The target is bacterial cyclic pyranopterin monophosphate synthase, an enzyme of molybdenum cofactor biosynthesis. Its site consists of a helix face bearing both nonpolar and basic side chains, the preceding loop and the edge of a nearby strand.

Target sequence: MTAHLTHINSNGEAHMVDVSPKKETKRIAQAEGFISMKPETLALIESGETKKGDVLACARIAGIMAAKKTSDLIPLCHPLMLTNVEVTCQPHHPTSPDDACGIRVEATCALVGKTGVEMEALTAASVACLTVYDMCKAVDRGMEIQEVHLLHKEGGKSGTWDRKSENV

Starting minibinder, 81 residues: GESEEEKKKRFLEIAVDILKKFFGDPSEDTLKQLEKLFKENKLPEIWEPFKDFLKNNYPDIDETLLKEIIKLFKSMMKKNQ

Backbone model:
């Protein structure tokens, strides 16, 4: 899988992709994550009665901050000037016995620039889920972070990608 | 009921807690600025000075993040009133 690095010097060393020749375009990416939990835990979050305060608000803030700090966490990403970061956290109540109870997180990142923002969206969704776990772990250590994946991206030479229309 | 001074103390405690959570321990200078802000302002007039304080001391806070922080703050203040 190392064969798709775009710039490798004569010593075989990986480098950040040089984006200087690329045109600035509008770039959008959307990612999601899900954190499963006991129904009692979800009820506690929805009531606002958790000892650590407003879980979903803290998760949204942490996700937004994480998107902005992605280059600090992902070594070959460079810093980006995001024009928009939105994180939503939606309680999900099961509709069938096989349906999980939990919080669905969606993150949307946008900029006008030379680089896509898929990693920023994925990082935001992941960190929002981690924040829910951290705040609620005393009452539900069994929570599981699931389904962290890209939903949609737009812009750049590769164009639009959409999970719903692709068999990935 | 909570007195004006009790509300200010709770606001200050919530502010310090939020700053520690999201931005690390505030510097001594930052804490002094925050304490001065509460001495010089009454609720509800404190919000615009507090927003300015955040932007001045944490320049990476953009409008989206600022809105979410203020929303969290208001939610925590309203729980008792």

All structures and effects here are computed rather than measured, with each mutant's predicted interface compared against that of the current lead, initially the starting design. Substitutions always refer to the binder.

## Mutant 1

Asp62→Glu/Lys71→Ser/Lys79→Pro is predicted to be strongly deleterious, and no reliable complex emerges. In the starting binder, loop residue Asp62 forms a salt bridge with target Lys68, while on helix 4 Lys71 lies near target Arg60 and Lys79 grazes the target loop. Glutamate may alter the bridge's geometry and proline may disturb the helix, outweighing any relief of charge repulsion at position 71.

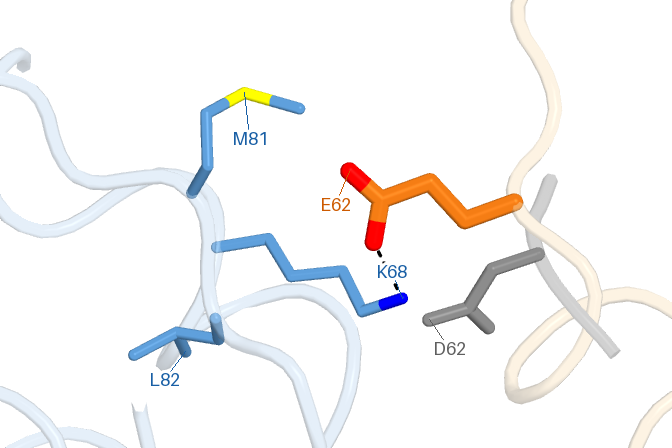
Asp62→Glu, with the old side chain in gray, the new in orange, and target Lys68, Met81 and Leu82 in blue. Only one of the repeated predictions is pictured each time, with dashes for its possible hydrogen bonds; the discussion ignores those that don't recur across predictions.

## Mutant 2

Ile69→Phe/Lys74→Leu/Lys79→Arg, all on helix 4, is predicted to be strongly beneficial. Phe69 packs against target Ile61, which isoleucine scarcely reached. Arg79 hydrogen-bonds to the backbone of target Gly48 and Thr50 and rests on Gly53; its guanidinium group suits a loop with accessible carbonyls. Position 74 makes no lasting contact before or after.

Elsewhere, binder Leu65 gains contact with target Lys68 and binder Met76 with target Gly53, while binder Lys71 no longer crowds target Arg60. The benefit cannot be apportioned, and all three substitutions enter the current lead.

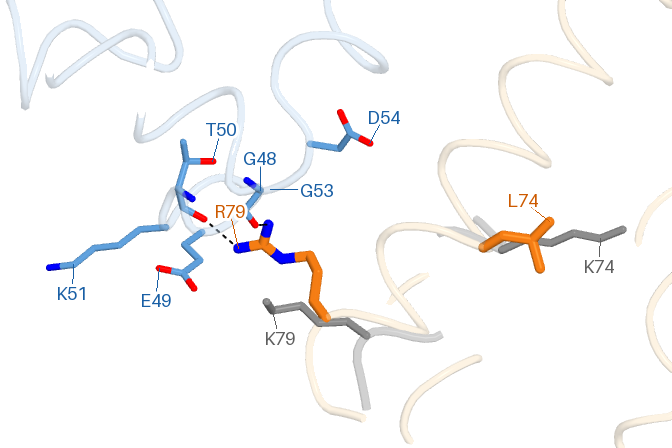
Lys79→Arg and Lys74→Leu, with target loop residues including Gly48, Thr50 and Gly53.

## Mutant 3

A strongly deleterious effect is predicted for Lys21→Met/Phe23→Tyr/Lys71→Met/Leu72→Val, which cannot be placed with confidence. In the lead, Leu72 covers target Ala57, Cys58 and Ile61, and Phe23 on helix 1 meets target Met65; both lysines are peripheral. The shorter valine may leave a gap, and tyrosine may bring a hydroxyl into nonpolar surroundings.

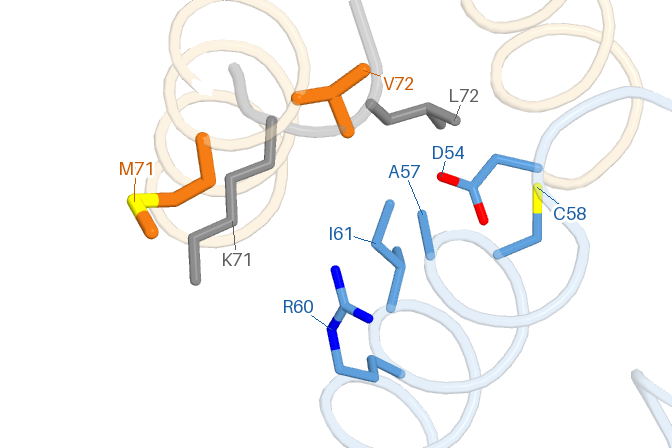
Leu72→Val and Lys71→Met beside target Ala57, Cys58, Arg60 and Ile61.

## Mutant 4

Phe22→Met/Leu65→Pro/Phe69→Met is predicted to be highly deleterious, leaving no credible binding mode. All three original side chains converge on target Ile61, and Phe22 and Leu65 also share target Met65. Losing two aromatic rings probably loosens this hydrophobic cluster, while proline may distort helix 4.

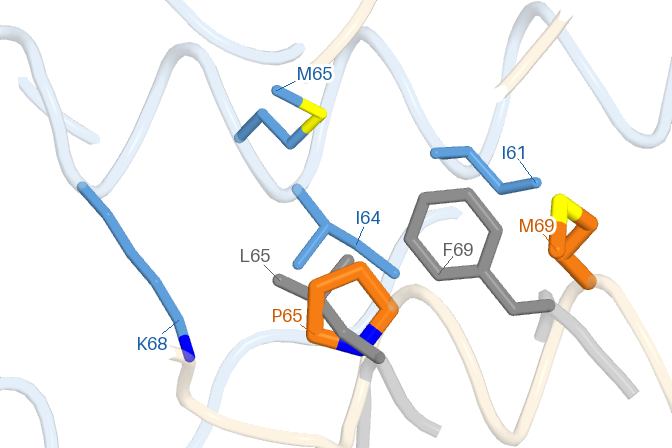
Leu65→Pro and Phe69→Met with target Ile61, Ile64, Met65 and Lys68.

## Mutant 5

For Lys21→Arg/Phe22→Leu/Glu68→Ile, the prediction is strongly deleterious and the binder's position uncertain. The lead's Glu68, on helix 4, pairs with target Arg60, a salt bridge that isoleucine cannot form. Leucine may also cover less of the target patch under Phe22, made of Cys58, Ile61, Ala62 and Met65.

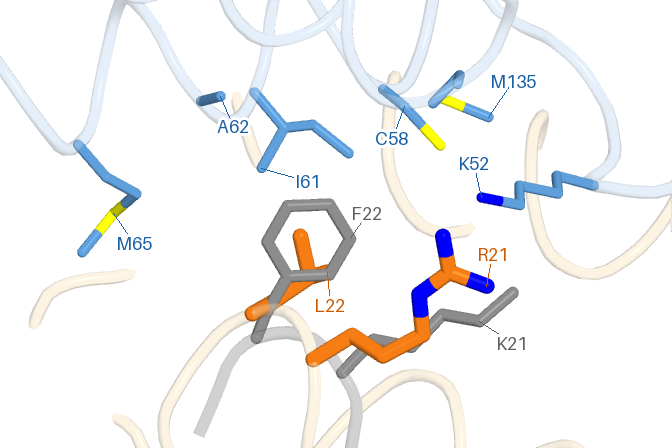
Phe22→Leu and Lys21→Arg near target Lys52, Cys58, Ile61 and Met65.

## Mutant 6

Asp62→Ser/Leu65→Asn/Glu68→Asp/Met76→Phe is expected to be severely deleterious. Without a dependable model of the complex, only the old contacts offer clues. Serine removes the charge facing target Lys68, aspartate shortens the reach to target Arg60, and asparagine puts a polar amide in the hydrophobic cluster. Phenylalanine adds bulk beside target Gly53. Any of these could contribute.

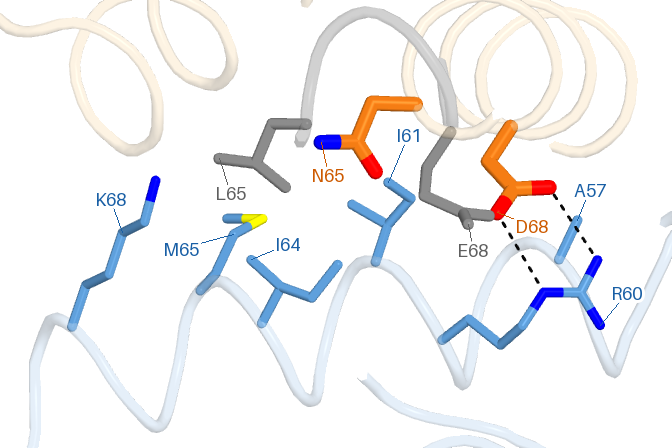
Glu68→Asp and Leu65→Asn with target Arg60, Ile61, Ile64 and Met65.

## Mutant 7

The computed effect of Asp62→Asn/Thr64→Val/Lys71→Glu/Arg79→Tyr is strongly deleterious. Glu71 gains a salt bridge to target Arg60, and binder Glu68 adds packing against target Ile64. Val64, like the threonine, only brushes target Ile64 and Val85. However, Asn62 loses the bridge to target Lys68, and Tyr79 lies against target Gly48 without arginine's hydrogen bonds. The lost polar interactions appear to matter more than the new contacts.

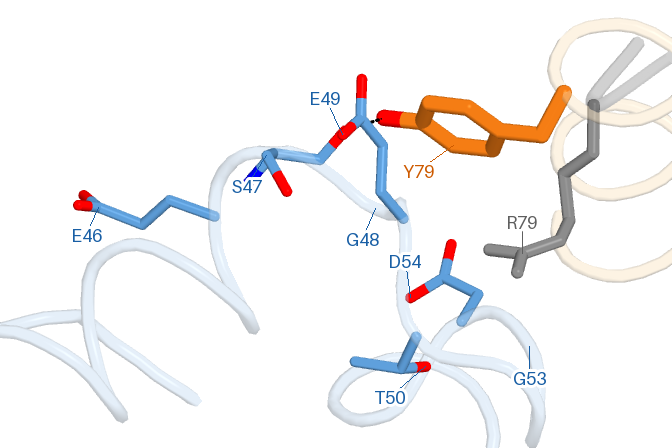
Arg79→Tyr with target residues including Gly48, Glu49, Thr50 and Gly53.

## Mutant 8

Phe11→Arg/Met76→Glu is predicted to be beneficial. On helix 4, Glu76 keeps methionine's contact with target Gly53 and adds a hydrogen bond to the backbone of target Asp54, a carboxylate being a good partner for an exposed amide NH. This is the likelier source of the gain, since position 11 on helix 1 has no persistent target contact, but neither change is tested alone. Both pass into the current lead.

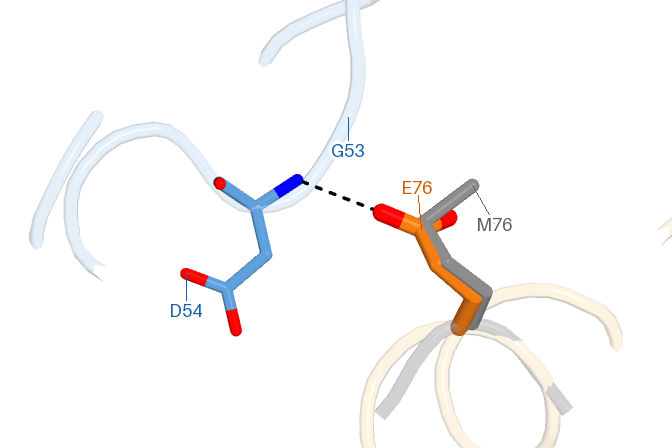
Met76→Glu beside target Gly53 and Asp54.

## Mutant 9

With Glu68→Ile/Arg79→Ala, the predicted effect is strongly deleterious and no convincing complex is found. The new side chains can supply neither the salt bridge to target Arg60 nor the hydrogen bonds to target Gly48 and Thr50, so helix 4 presumably loses two well-separated anchors.

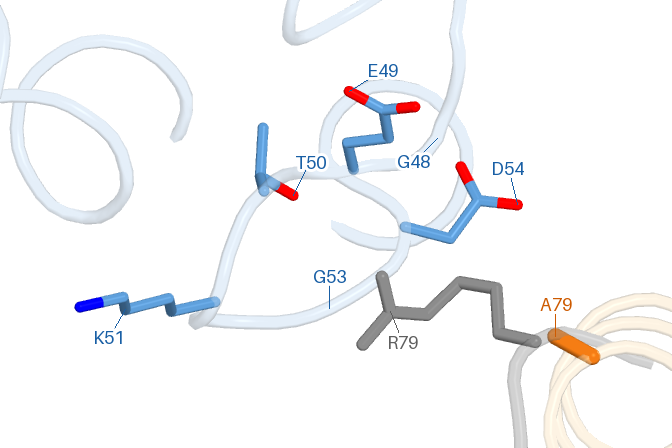
Arg79→Ala laid onto the lead's pose, with target Gly48, Thr50 and Gly53.

## Mutant 10

Lys21→Leu/Phe23→Leu/Leu65→Arg is predicted to be highly deleterious, with no trustworthy placement. The lead's Leu65 sits among target Ile61, Ile64, Met65 and Lys68, where arginine would probably bury a positive charge beside another. Trimming Phe23 may further reduce cover of target Met65.

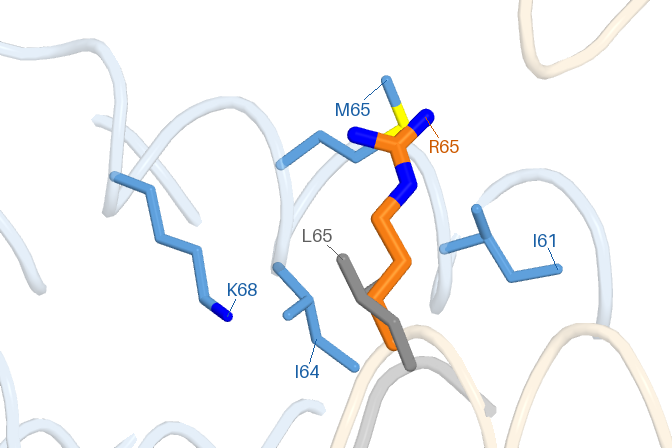
Leu65→Arg overlaid on the lead's pose, with target Ile61, Ile64, Met65 and Lys68.

## Mutant 11

Lys21→Met/Trp47→Glu/Lys71→Val/Met77→Val has a beneficial predicted effect. Where Lys21 only skimmed target Lys52, Met21 packs against target Cys58, plausibly extending the hydrophobic contact of helix 1. Val71 remains at the fringe of target Arg60, and binder positions 47 and 77 have no stable target contact, although indirect effects are possible. All four substitutions join the current lead.

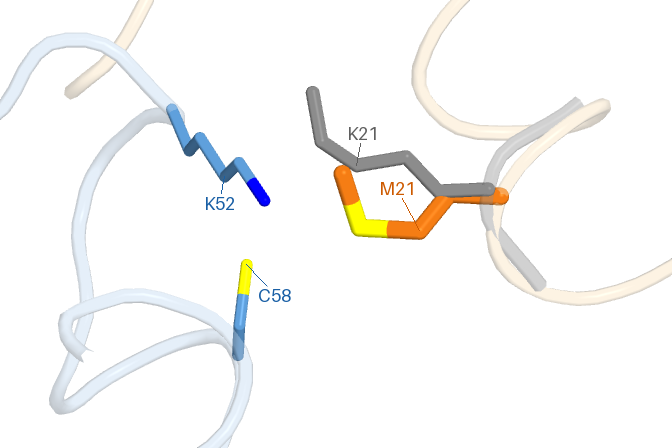
Lys21→Met with target Lys52 and Cys58.

## Mutant 12

Asp60→Leu/Asp62→Ile/Phe69→Gln is computed to be strongly deleterious, and the binding mode is unresolved. The binder loop loses two acidic residues near target Lys68, including the bridging Asp62, while a polar amide replaces the ring on target Ile61. The chemistry seems mismatched in both places.

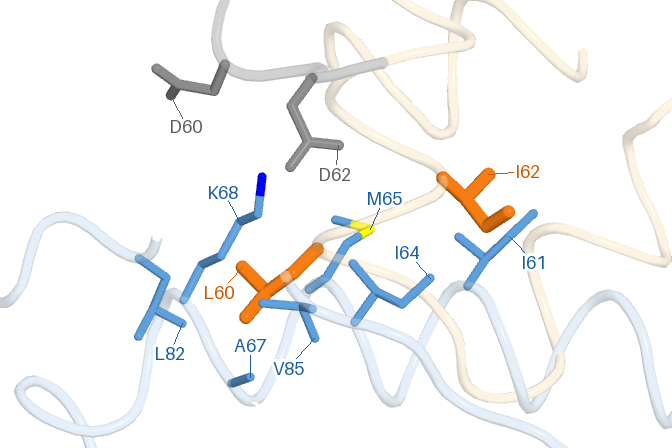
Asp60→Leu and Asp62→Ile laid onto the lead's pose, near target Ile64, Lys68 and Val85.

## Mutant 13

For Glu68→Arg/Phe69→Leu/Val71→Gln/Ser75→Gly, a severely deleterious effect is predicted, without a reliable complex. Charge reversal at binder position 68 would turn attraction to target Arg60 into repulsion. Glycine removes the serine that hydrogen-bonds to target Asp54 in the lead and may weaken helix 4, while Leu69 may cover target Ile61 less well.

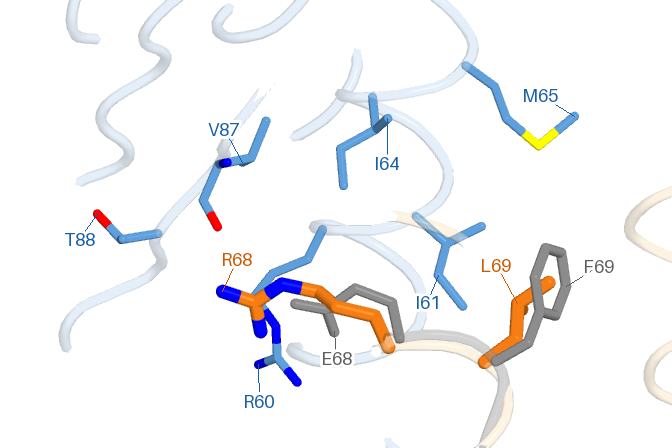
Glu68→Arg and Phe69→Leu overlaid on the lead's pose, with target Arg60, Ile61 and Ile64.

## Mutant 14

Leu65→Phe/Arg79→Asn is predicted to be strongly deleterious, leaving the binder's placement in doubt. Phenylalanine preserves hydrophobicity but may not fit leucine's niche on the target helix. Asparagine can donate hydrogen bonds, yet is probably too short to reach target Gly48 and Thr50.

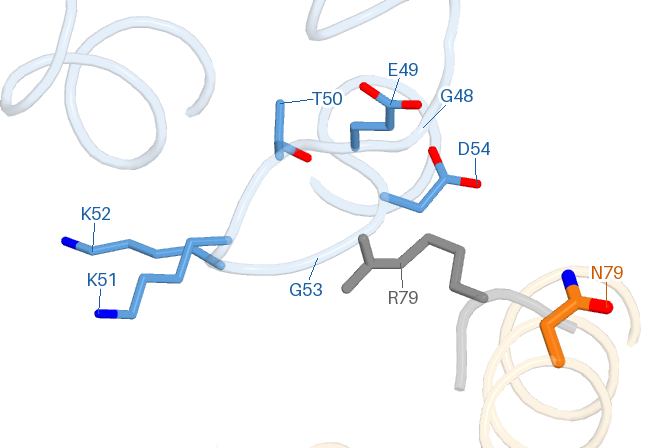
Arg79→Asn laid onto the lead's pose, with the target loop from Gly48 to Asp54.

## Mutant 15

Met21→Gln/Leu65→Trp is expected to be highly deleterious, and the binder adopts a different pose. Gln21 still meets target Cys58 and also reaches Met135. Trp65 retains target Met65 but loses leucine's packing with Ile61, Ile64 and Lys68, suggesting that the indole is too large for the original arrangement. The current lead stands.

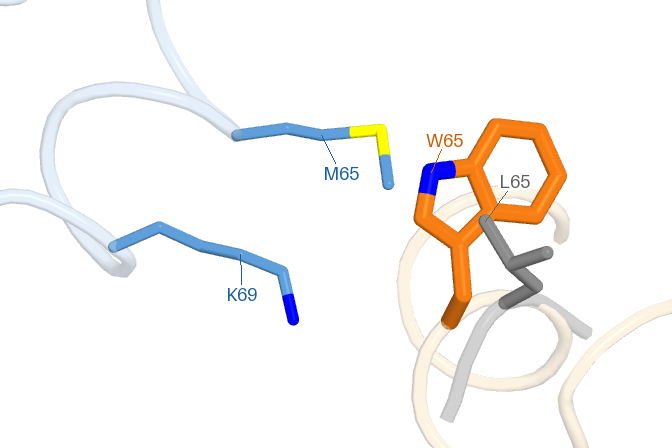
Leu65→Trp with target Met65 and Lys69, the old binder laid onto the new pose.

## The resulting design

The best design is mutant 11, which also carries the substitutions of mutants 2 and 8. It is predicted to be far better than the start, and its interface is modelled with confidence.

Final sequence: GESEEEKKKRRLEIAVDILKMFFGDPSEDTLKQLEKLFKENKLPEIEEPFKDFLKNNYPDIDETLLKEFIVLFLSEVKRNQ

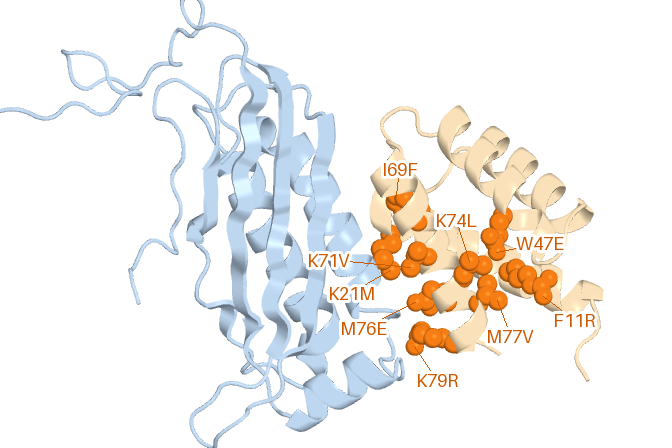
The final complex, with the target pale blue, the binder pale orange and side chains that differ from the start as orange spheres.

## What the target wants

The predictions favor a close-fitting hydrophobic center, with binder Met21, Phe22, Leu65, Phe69 and Leu72 covering the target helix around Cys58, Ile61 and Met65. At its rim they favor acidic side chains: binder Asp62 for target Lys68, and binder Glu68 for target Arg60. The target loop is best served by hydrogen-bonding groups, with binder Ser75 and Glu76 engaging target Asp54, and the long donor Arg79 reaching the backbone of target Gly48 and Thr50.

Because every mutant combines substitutions, these individual preferences are inferences. The predictions argue against proline in helix 4, polar or aromatic replacements for Leu65, smaller side chains in the hydrophobic center, loss of either bridging acid, and giving up Arg79. They favor adding contacts at the edge of the site while keeping the center and its polar anchors intact.